The target is a bacterial amino acid-binding protein.

Target sequence: MKDICLVQNNRPSLLVDIGLTLGKVGVNIEGLSHSSVDELAIVHFLVEDVQVAVDALAEIGIESAVVSDVFVFDKDAENVTGKSGSFGQICNTLVEHNLTIKFGYPAENNRFVFGIDDIEKATELLSSVS

Starting minibinder sequence: SELERMQGKARKVYALYLDIAKKLAKALEKRKNERLLERLADTVEKINAKYAEVMAADEEGAAKLLPEFIREGQNDLEQILADIIAADAQ

Predicted starting complex, target first:
């Protein structure tokens, strides 16, 4: 899974157009973050079939999509689902080990998505040893 | 041709990046944030330089440079936008 980032004009139908466009090509948005400043929006979302998503967005004129690898934290697998304060502890572990959280948002199936500068280190710190 | 297609895409993305930069400048002027205005000016210079490289390249060069132009330009503009959001939250 990868993150797609868009910086676009903050128009009323932006999320509608993204969602319907990806739906037409069978791409599920597994998590999404939207923020805005004045006339601009930043949108992050998680998809499995990245190239299909990028091509579909290009068909509606969104040609500046940027794809990033992410660290996906599985709360169920780490047995922290529904535990208050656990998100703060997770973020504190990353920060204490000098990792920079660039962005983050919740995803389906009790996951949390981190845009982070060292995915392998984050995985070693926060995932069960494999 | 494939080169013309890539140049057309670069032109559309460049126009978008300049429009985003204009709106960022407006937002930063309203907030009187001189530090981020200076960073935005530096970012626009970088975007202009990368755009010129794409448009001057042959087909092989453009194929390598166009993805970099798109990625780097959006990442730089995104970071300024994110920093405005963070500053507003204080």
């Amino acid at each position: 899974m990868k993150d797609i980032c868009l910086v676009q004009n903050n128009r009323p139908s932006l999320l509608v157009d993204i969602g319907l466009t990806l739906g037409k090509v069978g791409v599920n948005i597994e998590g999404l973050s939207h923020s805005s400043v004045d006339e601009l929006a930043i949108v992050h979302f998680l998809v499995e079939d990245v190239q299909v998503a990028v091509d579909a967005l290009a068909e509606i004129g969104i040609e500046s999509a940027v794809v990033s690898d992410v660290f996906v934290f599985d709360k169920d697998a780490e047995n922290v689902t529904g535990k208050s304060g656990s998100f703060g502890q997770i973020c504190n572990t990353l920060v204490e080990h000098n990792l920079t959280i660039k962005f983050g948002y919740p995803a389906e199936n009790n996951r949390f998505v981190f845009g982070i500068d060292d995915i392998e280190k984050a995985t070693e710190l926060l995932s069960s040893v494999s | 041709s494939e080169l013309e297609r890539m140049q057309g895409k670069a032109r559309k993305v460049y126009a978008l990046y300049l429009d985003i930069a204009k709106k960022l400048a407006k937002a930063l002027e309203k907030r009187k944030n001189e530090r981020l205005l200076e960073r935005l000016a530096d970012t626009v210079e970088k975007i202009n330089a990368k755009y010129a490289e794409v448009m001057a390249a042959d087909e092989e060069g453009a194929a390598k440079l166009l993805p970099e132009f798109i990625r780097e330009g959006q990442n730089d503009l995104e970071q300024i936008l994110a920093d405005i959001i963070a500053a507003d939250a204080q």

All structures and effects on binding here are computed predictions, presumably reasonable guesses but not measurements.

## Mutant 1

Q: On binder helix 3, Gln74 hydrogen-bonds to the backbone of target Cys5 and Val7, while Leu81 rests on target Val37, Leu40 and Ile42. Would Q74H/L81M be a step backward?

A: No, it is predicted to be a large step forward, and this mutant becomes the parent sequence. His74 gives up the hydrogen bonds, but Met81 keeps leucine's partners and adds target Val7 and Ala41. Flexible methionine may fit these hydrophobic strands better, though neither replacement is tested alone.

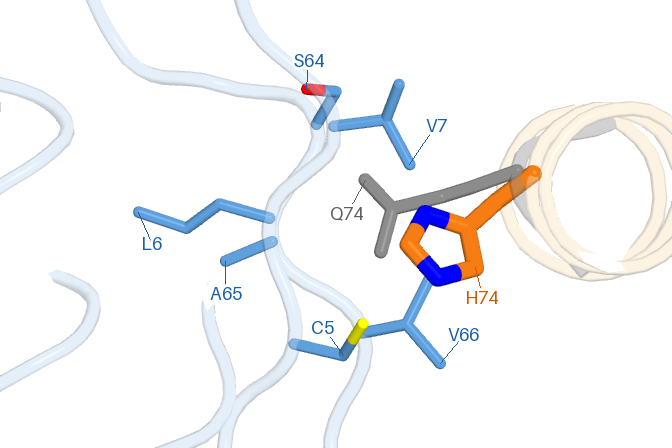
Q74H near target Cys5, Val7 and Val66, with the old side chain gray, the new one orange and target residues blue. Dashes in these pictures mark polar contacts in a single prediction; the text follows the consensus of the predictions, so the two can differ.

## Mutant 2

Q: Binder Arg31, on helix 1, forms a salt bridge with target Asp38, and binder Arg71 hydrogen-bonds to the backbone of target Val67. How should R31E/R71V rank against the parent sequence?

A: Far below it in predicted binding. Val71 touches target Val66, but both Glu31 and the binder's Lys30 lose hold of Asp38. A negative charge is probably unwelcome beside this acidic loop.

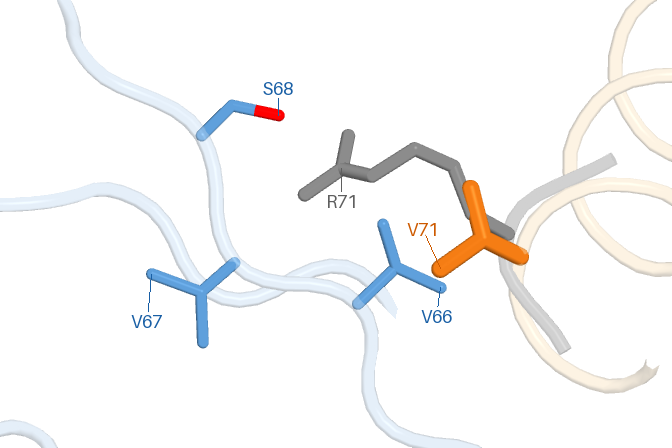
R71V beside target Val66, Val67 and Ser68.

## Mutant 3

Q: Binder Lys23 contacts target Asn9, Glu39 and Leu40, Arg71 bonds to target Val67, and His74 lies against target Cys5, Leu6 and Val66. Does the binder bind better with K23N/R71F/H74M?

A: No, it is predicted to bind worse. The binder shifts, with Phe71 meeting target Ser68, Lys102 and Ile116, while Asn23 keeps only Leu40 and Met74 only Cys5. The new contacts apparently fail to repay the losses, which include binder Lys12's salt bridge to target Glu63.

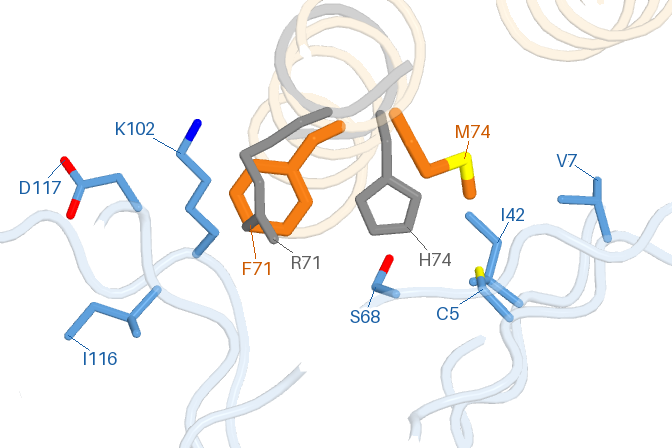
H74M and R71F near target Cys5, Ser68, Lys102 and Ile116, with the old binder laid onto the new pose.

## Mutant 4

Q: On binder helix 1, Lys9 leans on target Glu63 and Lys12 forms a salt bridge with it. How does K9V/K12R change binding?

A: It boosts predicted binding, and this mutant becomes the parent sequence. Val9 and Arg12 make the same kinds of contact as before, so the contacts do not explain the gain. Arginine's broad charged group may pair better with the carboxylate.

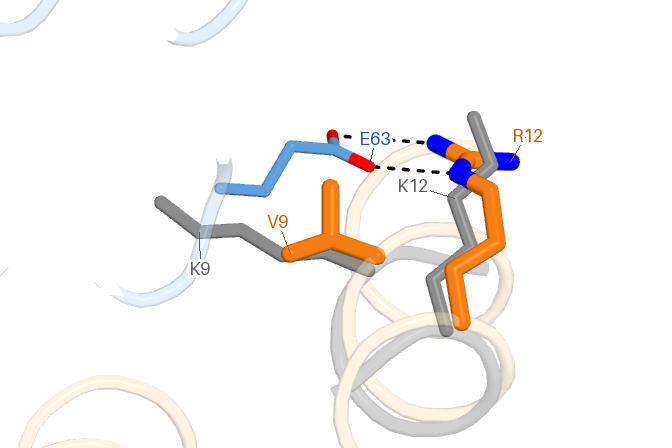
K9V and K12R beside target Glu63.

## Mutant 5

Q: Binder Leu24 touches target Leu40, and binder Ile85 touches target Val37. Is binding preserved in L24Y/I85T?

A: No, it is sharply reduced in the prediction. Tyr24 still meets Leu40, but Thr85 only grazes Val37, and binder Lys30 loses its bridge to target Asp38. A bulkier ring and a smaller, polar side chain probably fit this hydrophobic patch poorly together.

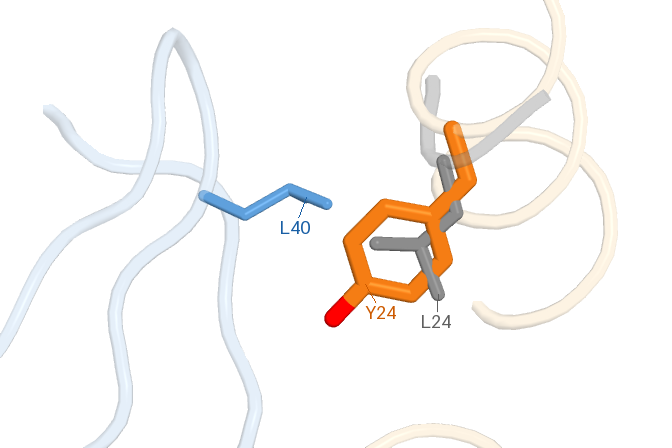
L24Y beside target Leu40.

## Mutant 6

Q: Binder Val9 and Arg12 engage target Glu63, while binder Arg31 pairs with target Asp38. Would V9I/R12L/R31G be a step backward?

A: Yes, predicted binding worsens greatly. The binder cannot be placed reliably, so its new contacts are unknown. Removing salt bridges to two separate acidic loops is a plausible cause.

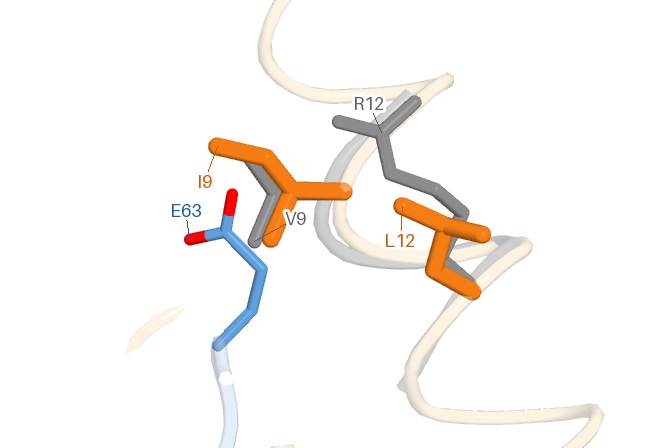
V9I and R12L beside target Glu63.

## Mutant 7

Q: Binder Ile20 covers target Val7 and Leu40, Lys26 brushes target Glu39, and His74 meets target Cys5, Leu6 and Val66. Where should I20K/K26E/H74S rank against the parent sequence?

A: Far below it in computed binding, with no trustworthy bound arrangement. The replacements put a charge at a hydrophobic contact, an acid near Glu39 and a much smaller side chain at position 74. Any of these could contribute.

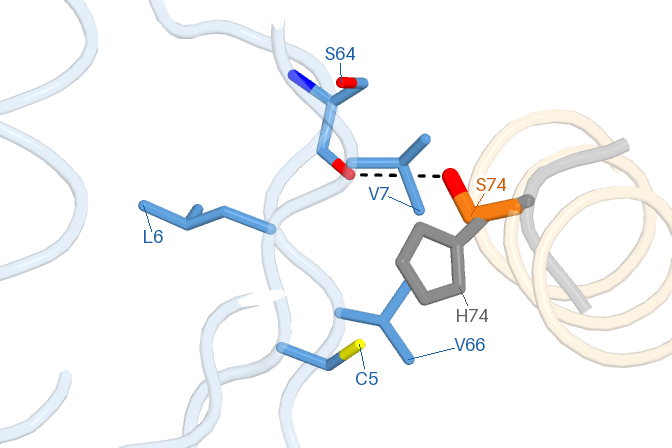
H74S near target Cys5, Leu6 and Val66.

## Mutant 8

Q: Binder Tyr17 touches target Ser64, while binder Glu78 lies on target Val7 and Ile42 and hydrogen-bonds to target His44. Is binding better with Y17H/E78L?

A: No, it is predicted to be about the same, so the parent sequence stays. His17 has no steady partner and Leu78 keeps only Ile42. The lost contacts seem dispensable here, unless leucine's hydrophobic surface compensates.

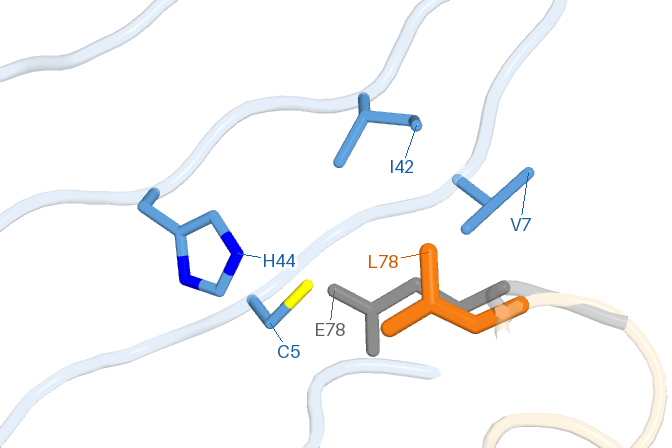
E78L near target Val7, Ile42 and His44.

## Mutant 9

Q: Binder Leu24 sits against target Leu40, and binder Arg31 bridges to target Asp38. Briefly, what does L24T/R31S do to binding?

A: It erodes predicted binding. Thr24 hardly reaches Leu40, and Ser31 makes no lasting target contact. Both side chains are probably too short, and serine has no charge to offer Asp38.

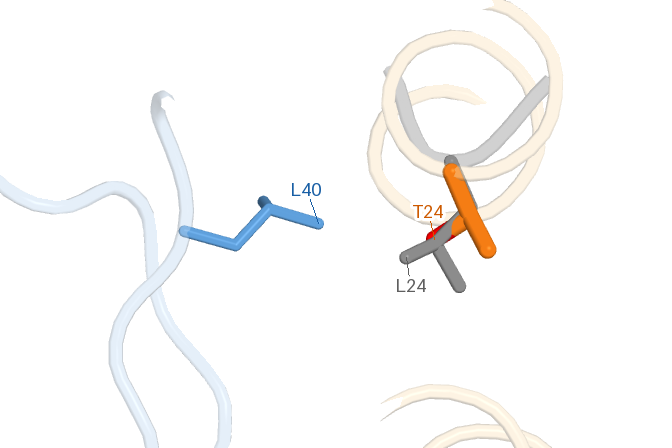
L24T beside target Leu40.

## Mutant 10

Q: Binder Lys23 hydrogen-bonds to target Asn9 and lies along target Glu39 and Leu40, while binder Ile84 touches target Val37. Does K23S/I84W preserve binding?

A: No, modelled binding falls steeply. Ser23 keeps Asn9 and Leu40 but loses Glu39, and Trp84 spreads over target Val37 and Asp38. Binder Lys30 also loses Asp38, and binder Met81 loses Val37. Crowding by the large ring and the loss of a positive charge may both matter.

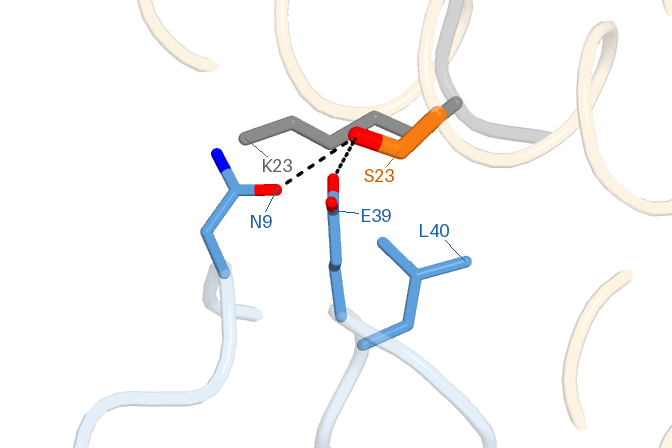
K23S near target Asn9, Glu39 and Leu40.

## Mutant 11

Q: Binder Val9 touches target Glu63, and binder Asp19 hydrogen-bonds to target Asn9. Would V9L/D19G set the binder back?

A: Yes, binding is expected to worsen. Leu9 still reaches Glu63, but binder Val13 no longer does, and Gly19 loses the hydrogen bond. Glycine may also loosen helix 1.

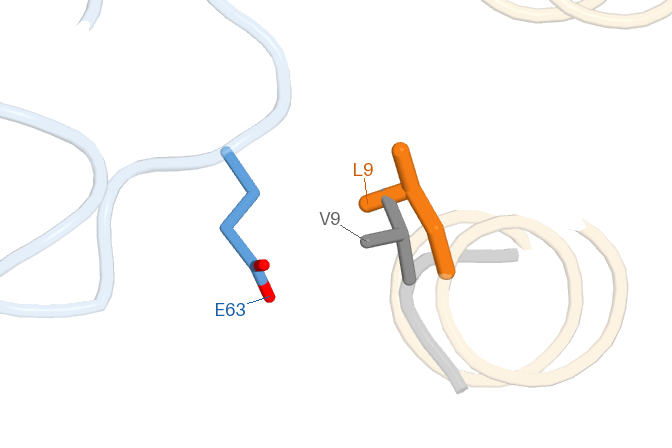
V9L beside target Glu63.

## Mutant 12

Q: Binder Arg71 now only skims target Val66, while Met81 nestles among target Val7, Val37, Leu40, Ala41 and Ile42. How should R71K/M81Q rank against the parent sequence?

A: Far below it in predicted binding. Lys71 remains marginal, while Gln81 gains a hydrogen bond to the Leu40 backbone but loses Val7 and Ala41. Burying a polar amide on this hydrophobic surface probably costs more than the bond returns, though its effect is not isolated.

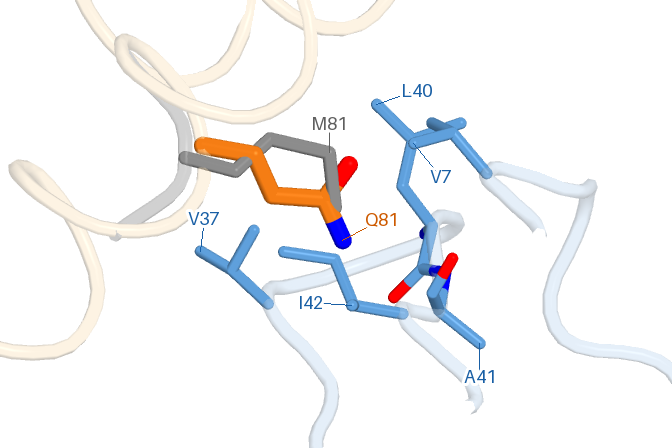
M81Q among target Val7, Val37, Leu40, Ala41 and Ile42.

## Mutant 13

Q: Binder Tyr17 touches target Ser64, His74 meets target Cys5, Leu6 and Val66, and Ala82 grazes target Ile42. Does the binder bind better with Y17F/H74Q/A82V?

A: Yes, it is predicted to bind better, and this mutant becomes the parent sequence. Gln74, the starting residue, regains its hydrogen bonds to the backbone of target Cys5 and Val7, while Phe17 and Val82 make only glancing contact. An amide can both donate and accept hydrogen bonds, which likely suits this strand, but the gain belongs to the three replacements together.

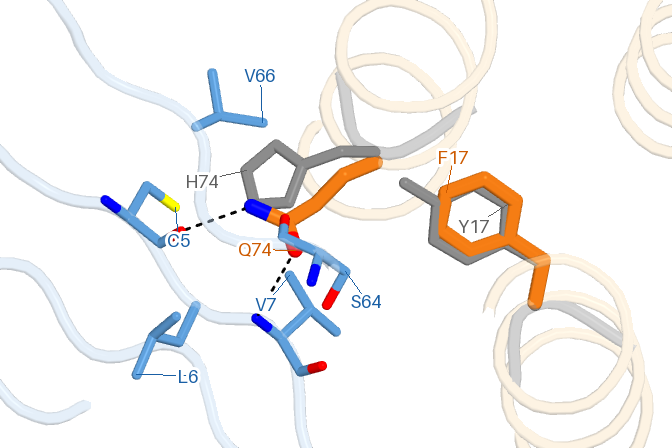
H74Q and Y17F near target Cys5, Val7 and Ser64.

## Mutant 14

Q: Binder Glu78 contacts target Val7, Ile42 and His44, and binder Met81 covers target Val37, Leu40, Ala41 and Ile42. In short, how does E78H/M81Y change binding?

A: It severely erodes predicted binding. His78 keeps glutamate's contacts, and Tyr81 adds hydrogen bonds to target Ser35, Ser36 and Val37, so the contacts explain little. The rigid ring may fit poorly, since it misses Ala41 and binder Ile84 comes away from Val37.

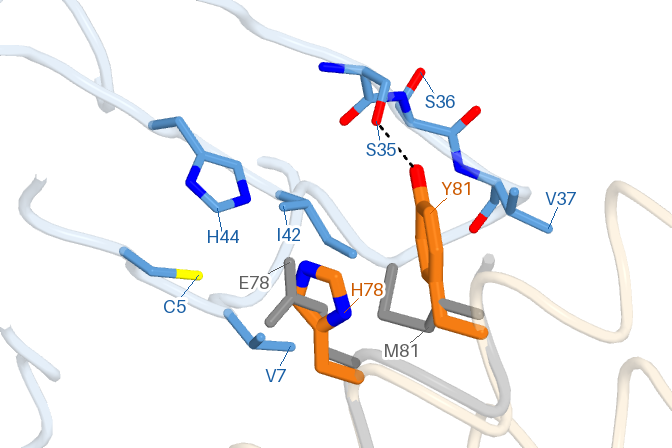
M81Y and E78H near target Ser35, Val37, Ile42 and His44.

## Mutant 15

Q: Binder Lys23 engages target Asn9, Glu39 and Leu40, and Ile70, on binder helix 3, rests on target Ser64. Is binding preserved in K23G/I70E?

A: No, it is predicted to drop greatly, and no dependable placement emerges. Glycine removes a well-connected side chain and may weaken the helix, while Glu70 could be repelled by target Glu63.

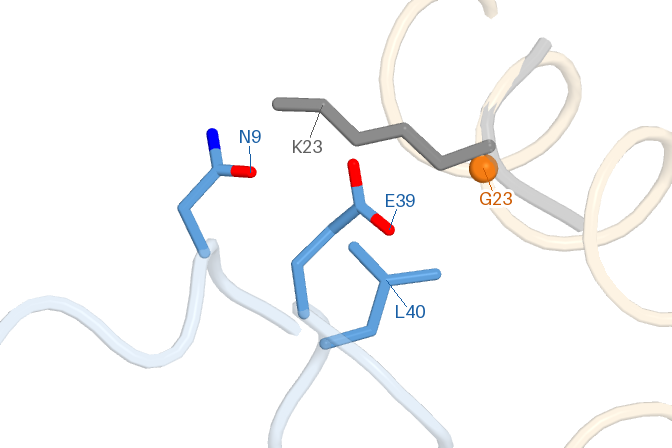
K23G near target Asn9, Glu39 and Leu40, with the mutant laid onto the earlier design's pose.

## Mutant 16

Q: Binder Val13 lies against target Glu63 and Ser64, and binder Ile70 also touches Ser64. Would V13T/I70Y be a step backward?

A: Yes, a large one in predicted binding. Thr13 loses steady contact, while Tyr70 hydrogen-bonds to the backbone of target Glu63, Ser64 and Ala65. Binder Gln74 trades its bond to target Val7 for one to Ser64, and binder Val9 and Asp19 lose their partners. Accommodating the ring may disturb the surrounding interface.

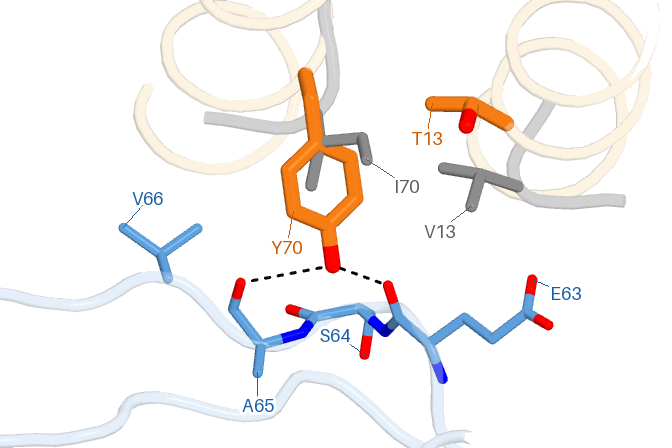
I70Y and V13T near target Glu63, Ser64 and Ala65.

## Mutant 17

Q: Binder Ala10 has no steady target contact, Gln74 bonds to the backbone of target Cys5 and Val7, and Met81 covers the patch around target Leu40. Where should A10L/Q74F/M81L rank against the parent sequence?

A: Far below it in expected binding, and the bound structure is uncertain. Phenylalanine cannot make glutamine's hydrogen bonds, but His74 manages without them, so added bulk at position 74 or 10 may matter too. Leu81 is tolerated in the starting design and seems unlikely to be the whole cause.

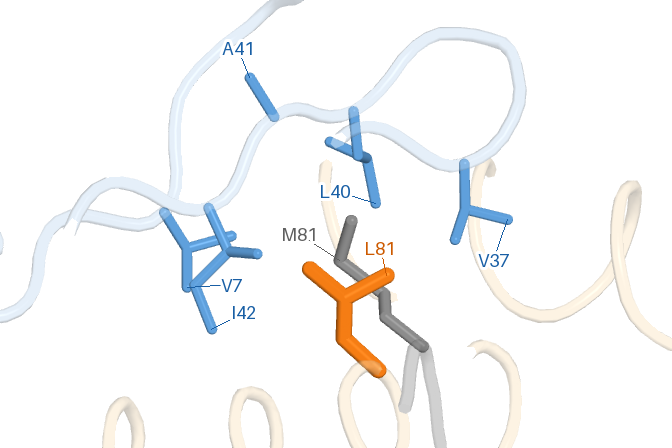
M81L near target Val37, Leu40 and Ile42.

## What the target wants

The best design overall is mutant 13. It differs from the start by K9V/K12R/Y17F/L81M/A82V and is predicted to bind far better.

Final sequence: SELERMQGVARRVYALFLDIAKKLAKALEKRKNERLLERLADTVEKINAKYAEVMAADEEGAAKLLPEFIREGQNDLEQIMVDIIAADAQ

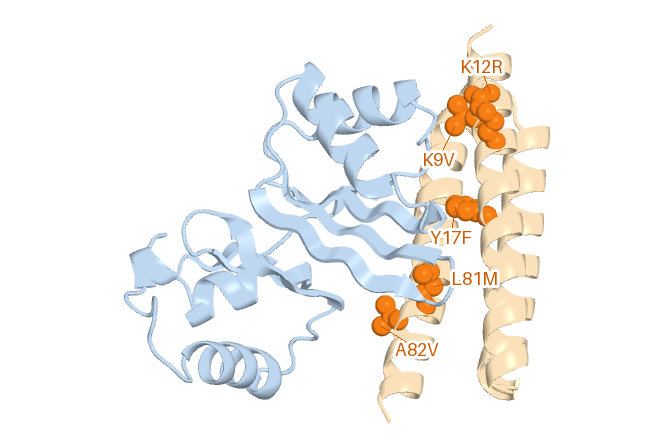
The final complex, with the target pale blue, the binder pale orange and side chains that differ from the start as orange spheres.

Every mutant combines replacements, so preferences at single positions are inferences. On binder helix 3, the predictions favor a flexible hydrophobic Met81 against target Val37, Leu40, Ala41 and Ile42, with Ile84 and Ile85 also on Val37. They favor the amide of Gln74 facing the backbone of target Cys5 and Val7, and an aliphatic Ile70 by target Ser64. Binder position 78 appears more forgiving.

On binder helix 1, they favor hydrophobic Ile20 and Leu24 over target Leu40, and compact Val9 and Val13 with a positive Arg12 at target Glu63. Binder Asp19 and Lys23 supply hydrogen bonds to target Asn9, while the long, positive Lys26, Lys30 and Arg31 face target Asp38 and Glu39.

The predictions disfavor removing or reversing those positive charges, putting glycine in helix 1, and placing polar side chains on the hydrophobic patch. They also disfavor mutants with large aromatic rings at binder positions 24, 70, 81 or 84, even when the ring brings extra hydrogen bonds.